A minibinder for the sheet face of a DUF4440 protein

A binder that lies across a beta sheet must cover nonpolar side chains while accommodating the polar and charged groups among them, each of which costs energy to strip of water. The DUF4440 domain-containing protein from Pseudomonadota posed this problem with strands bearing valine, isoleucine and threonine alongside arginine. Variants of a helical, 67-residue minibinder were compared at this site, each against the best design so far, the incumbent. All structures and binding outcomes were computed, and none was measured.

The target sequence was: MTLQALQAAVADLNLRWDAAFNRGDAAALAALYDEQGAVLPAGGNAALGSAQIEALFAGAIDQGLHNHRIEQHAVIGDSEVATQRGRWSAQANGEGGLQTFSGHLTMVYRRQPDRSWRLITHIWN

The starting binder was: SDEEDAIVDKIIDSGMDGVDPDIRKAMKMIVKAREKEGAESQFEQMVKYYAPDDPEELIEILKKLLD

The predicted pose of the binder on its target:
């Protein structure tokens, strides 16, 4: 697998992630993760496995986070394991108007037998 | 270098023994890339979460390799 092909595969996953979040589909978000995947949020407890991951993102969506965007900065990997480093941003309406939140993220992916990728670790801060 | 990369592999395999092999592989890739930006804090979070025995010692050793 070439680096360019890996970069394109990760970019597609980012678009699918953002689309699922932005349409409020926490179940579709959770489906992007391995069943034993781990999400390590800024300032919160880890969400382990599909049910906790779905609940975590459903909660964020219910609190009014929207317009989530992933900016891909670097991708490293081979045909079995990949990781990206990048930034995230999202918005919420606050008392003083629209607020933007952002930070760094790392995502780790495992290649599936069908040659697709699933998230096994997702960290942001 | 190839020698530094072998040291990274050995340190991670020893310090993260029993951790999912794919997580160890990802950690090796992150450390070998030797990037200086926000990734440093996130590899620390990965070590703290995945390597429960003595994460501070492992983090300190890996930070020296990133310098």
């Amino acid at each position: 697998m070439t680096l360019q092909a890996l970069q394109a595969a990760v970019a597609d996953l980012n678009l699918r992630w953002d689309a699922a979040f932005n349409r409020g589909d926490a179940a579709a978000l959770a489906a992007l993760y391995d069943e034993q995947g781990a999400v390590l949020p800024a300032g919160g407890n880890a969400a382990l496995g599909s049910a906790q991951i779905e609940a975590l993102f459903a909660g964020a969506i219910d609190q009014g986070l929207h317009n989530h965007r992933i900016e891909q900065h670097a991708v490293i990997g081979d045909s079995e394991v990949a990781t990206q480093r990048g930034r995230w941003s999202a918005q919420a309406n606050g008392e003083g108007g629209l607020q933007t939140f952002s930070g760094h993220l790392t995502m780790v992916y495992r290649r599936q037998p069908d040659r697709s990728w699933r998230l096994i670790t997702h960290i942001w801060n | 270098s190839d020698e530094e990369d072998a040291i990274v592999d050995k340190i991670i395999d020893s310090g993260m023994d029993g951790v999912d092999p794919d997580i160890r592989k990802a950690m090796k890739m992150i450390v070998k890339a030797r990037e200086k930006e926000g990734a440093e804090s996130q590899f620390e979070q990965m070590v703290k979460y995945y390597a429960p025995d003595d994460p501070e010692e492992l983090i300190e050793i890996l930070k020296k390799l990133l310098d």

The first design had phenylalanine in place of Glu35, a binder loop residue that formed a salt bridge with target Arg85. It was predicted to stick to the target about as well as the incumbent, and was not kept. The ring lay against target Ala74, Ile76 and Arg85, so nonpolar contact may have roughly repaid the lost charge pair.

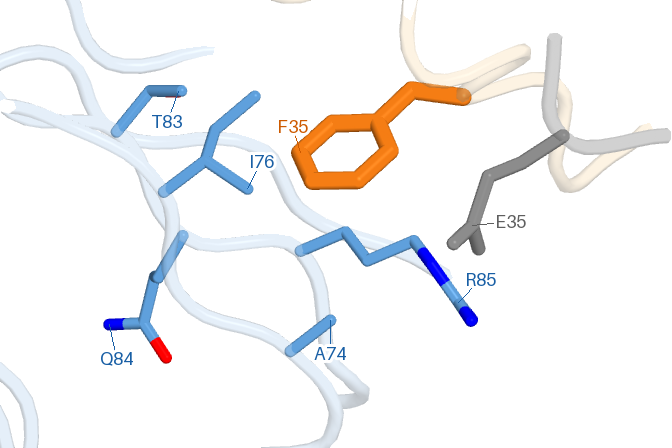
Phenylalanine (orange) in place of Glu35 (gray, from the old binder laid onto the new pose), with target residues including Ala74, Ile76 and Arg85 in blue. The close-ups each come from a single predicted structure, whose polar contacts are dashed; the text goes by what most predictions agree on, which may be fewer bonds.

Glutamate in place of Ser41 altered a residue of the binder's third helix that hydrogen-bonded to target Asn125. The swap was expected to leave an equally good binder, and the incumbent stayed. Glutamate only grazed target His104 and Asn125, while binder Gln42 lost contacts with target His104 and Leu105. The serine's hydrogen bond apparently contributed little.

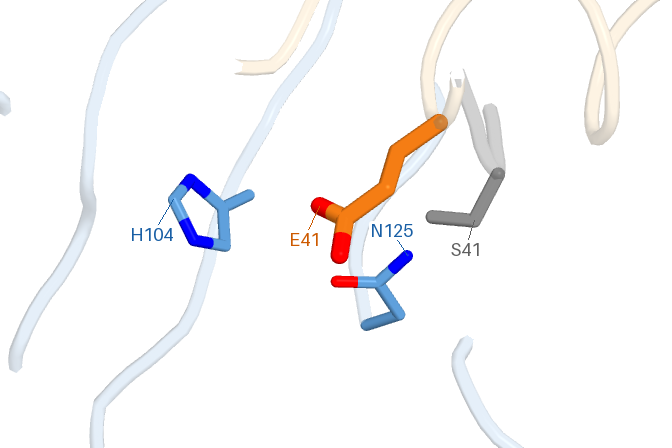
Glutamate in place of Ser41, beside target His104 and Asn125.

The next design put tyrosine in place of both Lys25 and Ile30 in the second helix. The lysine had paired with target Asp78 and touched Val81, while the isoleucine had just brushed target Thr83 and Thr106. Together the changes strongly disfavored predicted binding. No reliable arrangement of the complex emerged, so the lost salt bridge and the added bulk remained only possible causes.

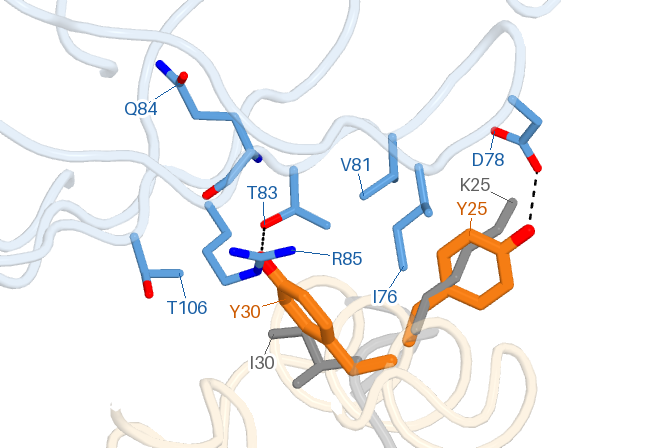
Tyrosines in place of Lys25 and Ile30, with target Asp78, Val81, Thr83 and Thr106.

Asparagine in place of Asp22 changed a second-helix residue that rested against target Val81 and formed a salt bridge with Arg110. Relative to the incumbent, this design was predicted to bind worse. The amide still touched both target residues but lacked the salt bridge. Because the side chains are nearly the same shape, the missing charge was the likely reason.

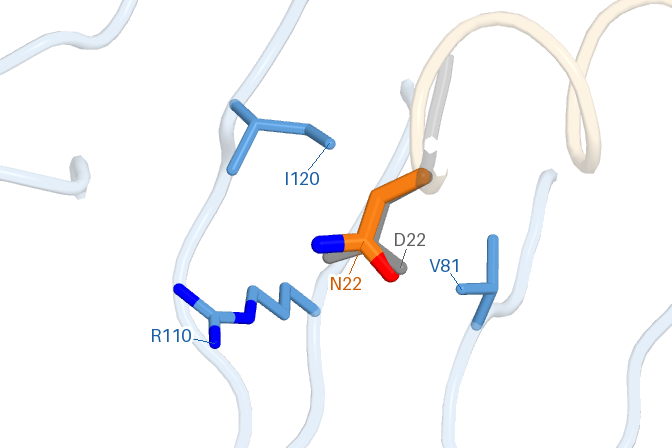
Asparagine in place of Asp22, with target Val81, Arg110 and Ile120.

Glutamine in place of Glu35 made the same acid-to-amide exchange opposite target Arg85. Computed affinity was neither gained nor lost, and the glutamate was retained. Glutamine stayed against the arginine without a charge pair, suggesting that this salt bridge was worth less than the one made by binder Asp22.

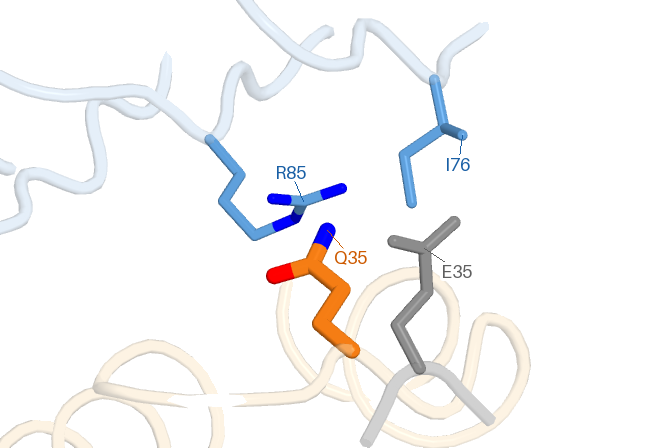
Glutamine in place of Glu35, near target Ile76 and Arg85.

Another design carried arginine in place of Met46, which leaned from the third helix onto target Ile123. The predicted binding outlook was strongly negative. The binder could not be placed with confidence, but a plausible cause was the cost of forcing a well-hydrated charge against a hydrocarbon surface.

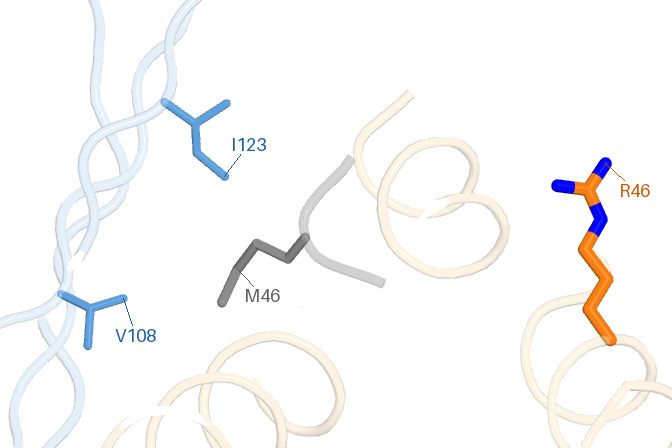
Arginine in place of Met46, laid onto the earlier design's pose, with target Val108 and Ile123.

Arginine in place of Met29 came together with asparagine in place of Gln45. The methionine had covered target Ile76, Gly77 and Val81, and the glutamine had touched target Ile123. This binder was predicted to stick far less well than the incumbent, and its position on the target was uncertain. Charge on a nonpolar patch, the shorter reach of asparagine, or both could have been responsible.

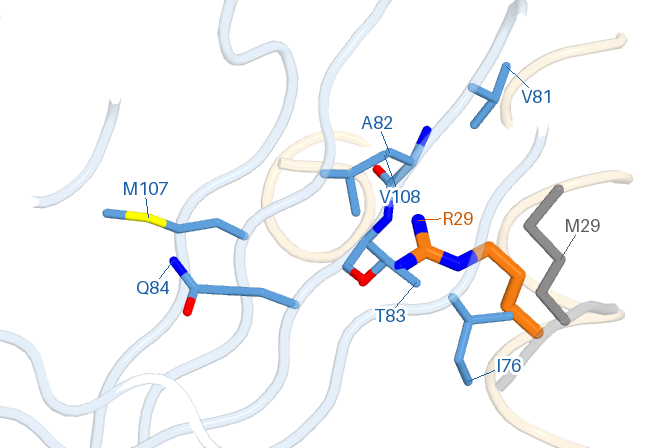
Arginine in place of Met29, laid onto the earlier design's pose, with target Ile76, Val81, Thr83 and Val108.

Methionine in place of Tyr50 changed a third-helix residue that hydrogen-bonded to target Thr121. The swap was expected to leave a weaker binder. Methionine scarcely reached target Leu40 and Thr121; binder Tyr49 also lost contact with target Ala38 and Leu48, as did binder Gln42 with target Ile123. The tyrosine's ring and hydroxyl may have helped seat the whole helix.

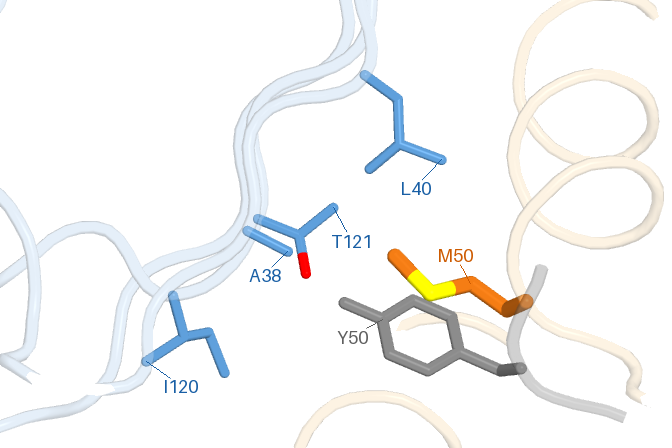
Methionine in place of Tyr50, with target Ala38, Leu40, Ile120 and Thr121.

Next came valine in place of Gln42, which touched target His104, Leu105, Thr106 and Ile123 and hydrogen-bonded to the histidine's backbone and to the threonine. The change had a neutral influence on predicted binding and was not carried forward. Valine touched only target Thr106. Perhaps the glutamine's hydrogen bonds had done little more than repay the cost of taking its amide out of water.

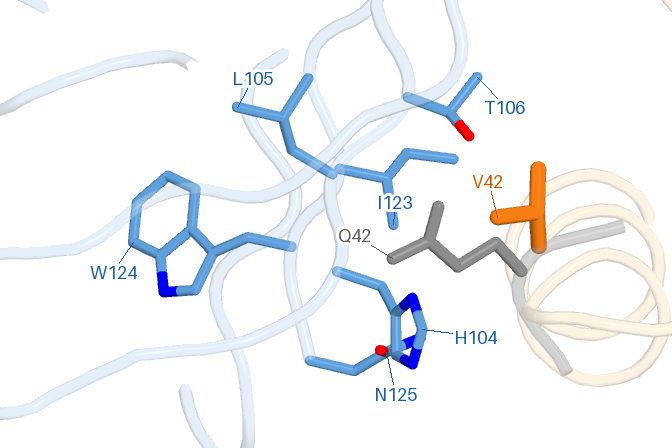
Valine in place of Gln42, with target His104, Leu105, Thr106 and Ile123.

One design combined histidine in place of Ile23, which lay against target Ile120, with isoleucine in place of Glu35, the partner of target Arg85. It was predicted to bind worse than the incumbent. Histidine kept the Ile120 contact and added a hydrogen bond to target Thr121, while the new isoleucine rested on the arginine. Since binder position 35 had tolerated losing its charge, suspicion fell on the polar histidine, although neither change was tested alone.

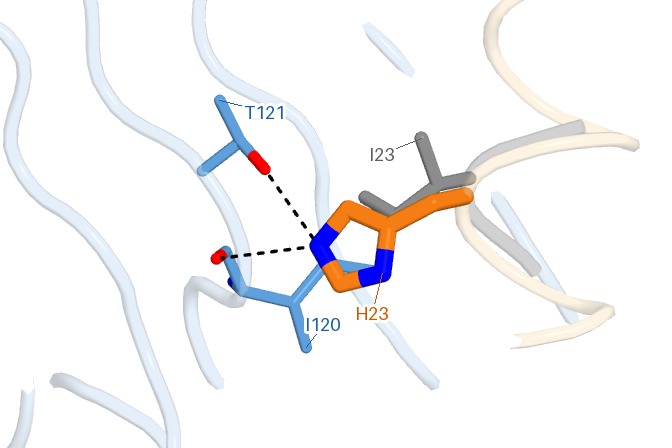
Histidine in place of Ile23, beside target Ile120 and Thr121.

Tryptophan in place of Asp20 altered a loop residue that formed a salt bridge with target Arg110. Much computed affinity was lost as a result. The indole made only glancing contact with the arginine, and so seemed to offer little in return for the charge pair.

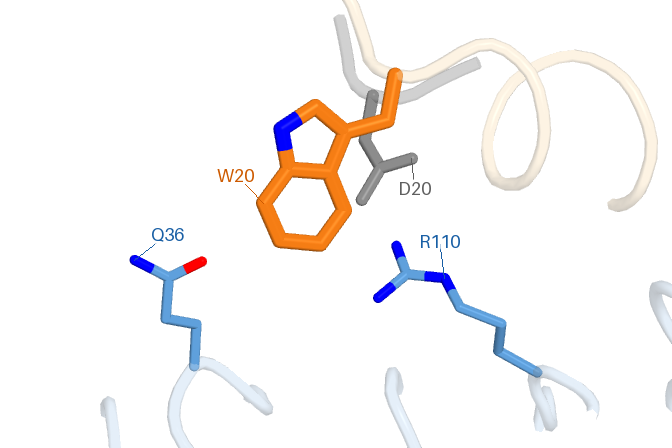
Tryptophan in place of Asp20, with target Gln36 and Arg110.

Leucine in place of Gln42 again replaced the amide that bonded to target His104 and Thr106. The predicted binding outlook was positive, and this design became the incumbent. Leucine spread across target His104, Leu105, Ile123, Trp124 and Asn125. Taken with the neutral valine, this suggested that a nonpolar side chain helped here when it was long enough to span the neighboring strands.

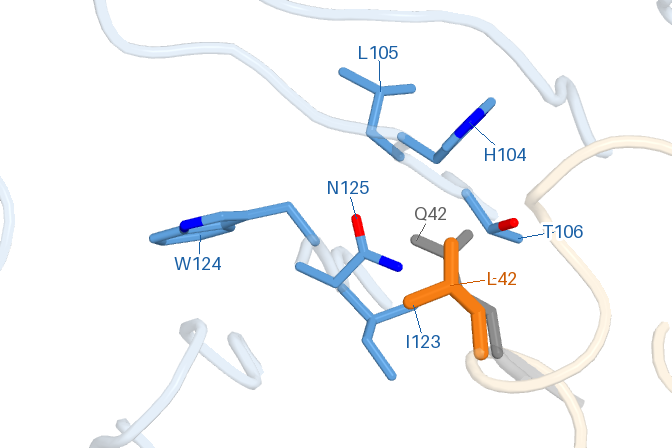
Leucine in place of Gln42, with target His104, Leu105, Ile123, Trp124 and Asn125.

On that background, lysine in place of Arg34 accompanied phenylalanine in place of Glu35. The arginine had no lasting contact with the target, and the glutamate paired with target Arg85. This binder was predicted to stick better, and both changes were carried forward. Lysine stayed clear of the target, but the ring covered target Ala74, Val75, Ile76, Thr83, Gln84 and Arg85. Binder Ile30 and Met46 gained contact with target Thr83 and Thr121, respectively, while binder Met29 left target Ile76. Phenylalanine had been neutral earlier, so its broader fit may have depended on binder Leu42, Lys34 or both.

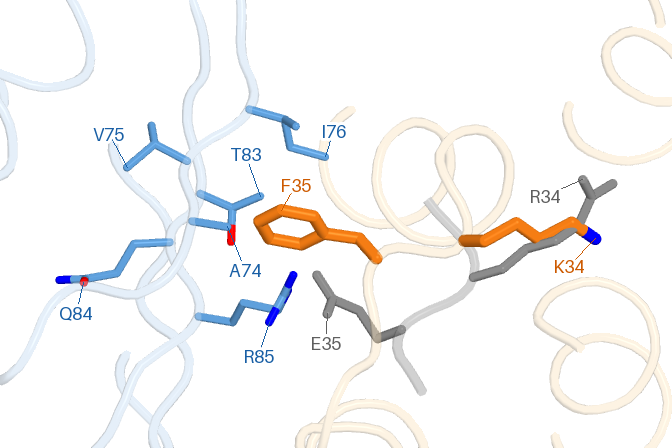
Lysine in place of Arg34 and phenylalanine in place of Glu35, with target Ala74 to Ile76 and Thr83 to Arg85.

Tryptophan in place of Met29 enlarged a side chain that now touched target Gly77 and Val81. The swap was expected to leave a weaker binder. The indole added target Ile76 and Asp78 to those contacts, but binder Asp22, Ile30 and Phe35 lost packing against target Arg110, Thr83 and Ala74, respectively. The rigid ring probably made room for itself at its neighbors' expense.

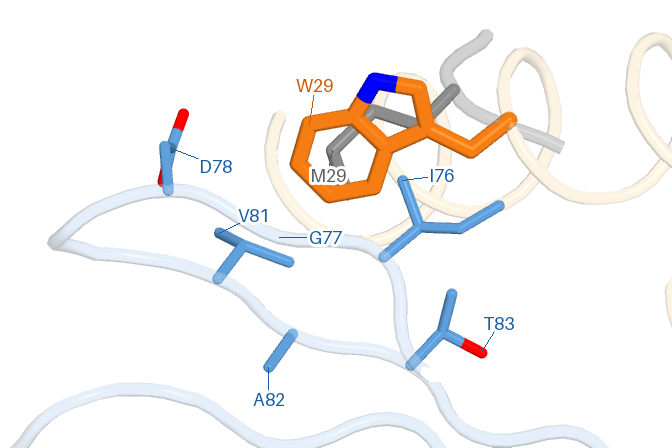
Tryptophan in place of Met29, with target Ile76, Gly77, Asp78 and Val81.

Methionine in place of Leu66 changed a fourth-helix residue that had no persistent contact with the target. It favored predicted binding and was carried into the new incumbent. The methionine also lay away from the interface. Binder Met29 shifted from target Val81 to Asp78, and binder Glu37 lost its salt bridge with target Arg85, but these contacts did not explain the gain.

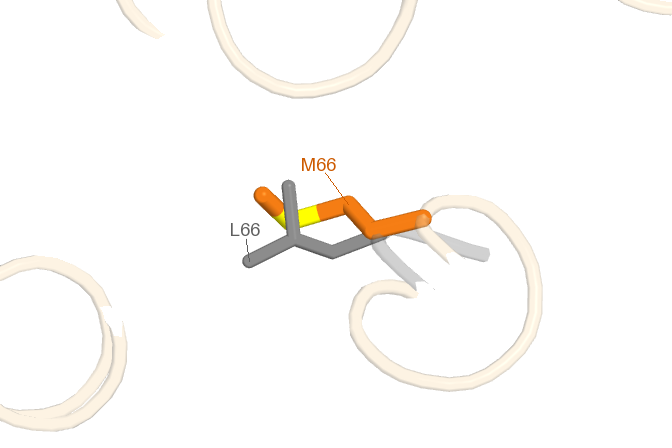
Methionine in place of Leu66, with no target residue near enough to be drawn.

Leucine in place of Ala26 added bulk where the second helix met target Val108. Relative to the incumbent, it was predicted to bind worse. Leucine reached target Val81, Ala82 and Thr83 as well, and binder Met29 and Glu37 regained earlier contacts. However, binder Asp22, Ile23 and Lys25 lost packing against target Arg110, Ile120 and Val81, respectively. Alanine's small size probably let this end of the helix sit close to the sheet.

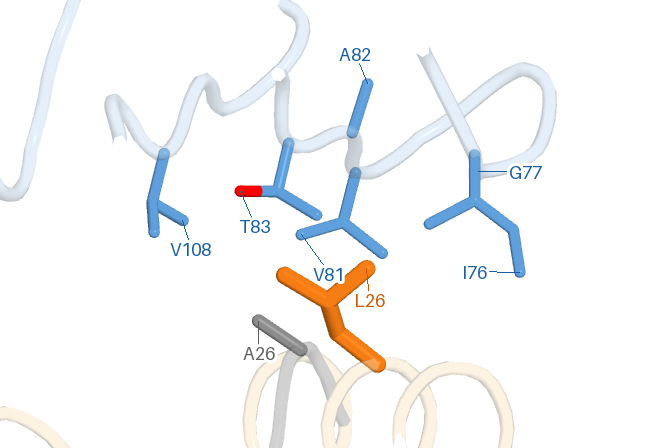
Leucine in place of Ala26, with target Val81, Ala82, Thr83 and Val108.

Tryptophan in place of Asp20, the partner of target Arg110, was then combined with tyrosine in place of Gly38, a loop residue that skimmed target His104. Computed affinity fell sharply, and no dependable model of the complex resulted. The tryptophan had caused a large predicted loss by itself, so the tyrosine's share could not be judged.

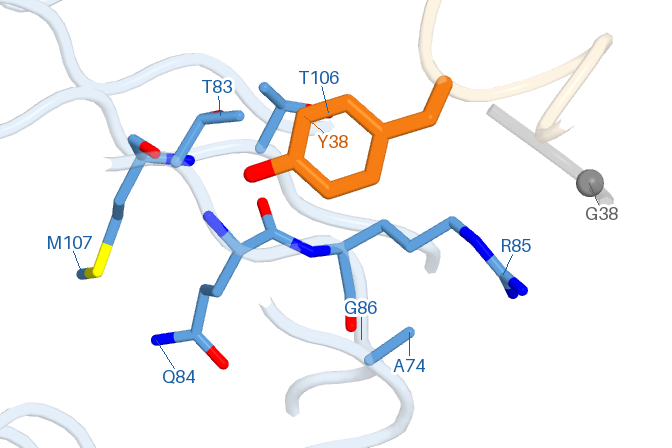
Tyrosine in place of Gly38, laid onto the earlier design's pose, with target Thr83 to Gly86 and Thr106.

Glutamate in place of Phe35 restored the starting residue where the ring covered target Ala74 to Ile76 and Thr83 to Arg85. The predicted binding outlook was negative. The salt bridge with target Arg85 returned, and binder Met29 moved back onto target Ile76 and Val81, but the ring's broad contact was gone. This single change indicated that, in this background, covering the patch was worth more than pairing the charge.

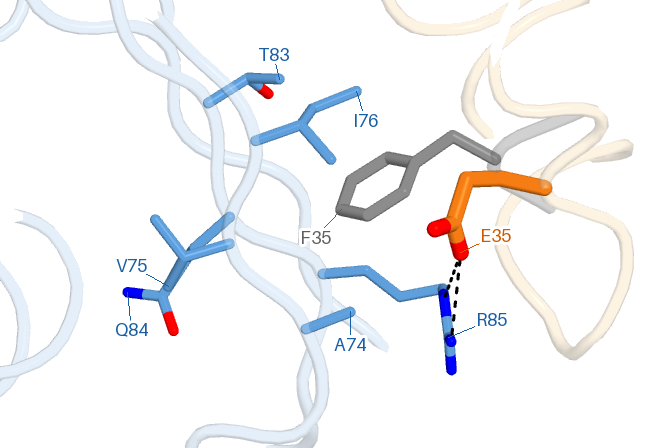
Glutamate in place of Phe35, with target Ala74 to Ile76 and Thr83 to Arg85.

The best design overall carried Lys34, Phe35, Leu42 and Met66, and was predicted to bind far better than the start.

Its sequence was: SDEEDAIVDKIIDSGMDGVDPDIRKAMKMIVKAKFKEGAESLFEQMVKYYAPDDPEELIEILKKLMD

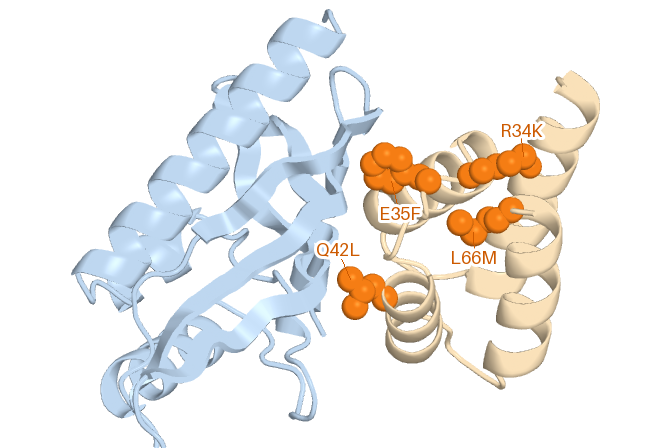
The whole final complex, with the target pale blue, the binder pale orange and the side chains that differ from the start as orange spheres.

The predictions favored a binder that covered the sheet with well-fitted nonpolar side chains: leucine at position 42 over target Leu105 and Ile123 and, in the background containing that leucine and Lys34, phenylalanine at 35 across target Ile76 and Thr83. They also favored keeping binder Ile23, Met29 and Met46 nonpolar and Ala26 small. The polar contacts they rewarded were those of binder Asp20 and Asp22 with target Arg110, and probably binder Tyr50 with target Thr121, whereas those at binder positions 35, 41 and 42 were dispensable. Methionine at binder position 66 was preferred for no evident reason. The changes to avoid were removing either acid opposite target Arg110, adding bulk at binder position 26 or 29, and placing arginine at 46. With less certainty, because they came in pairs, the predictions also weighed against histidine at 23, tyrosines at 25 and 30, and arginine at 29 with asparagine at 45.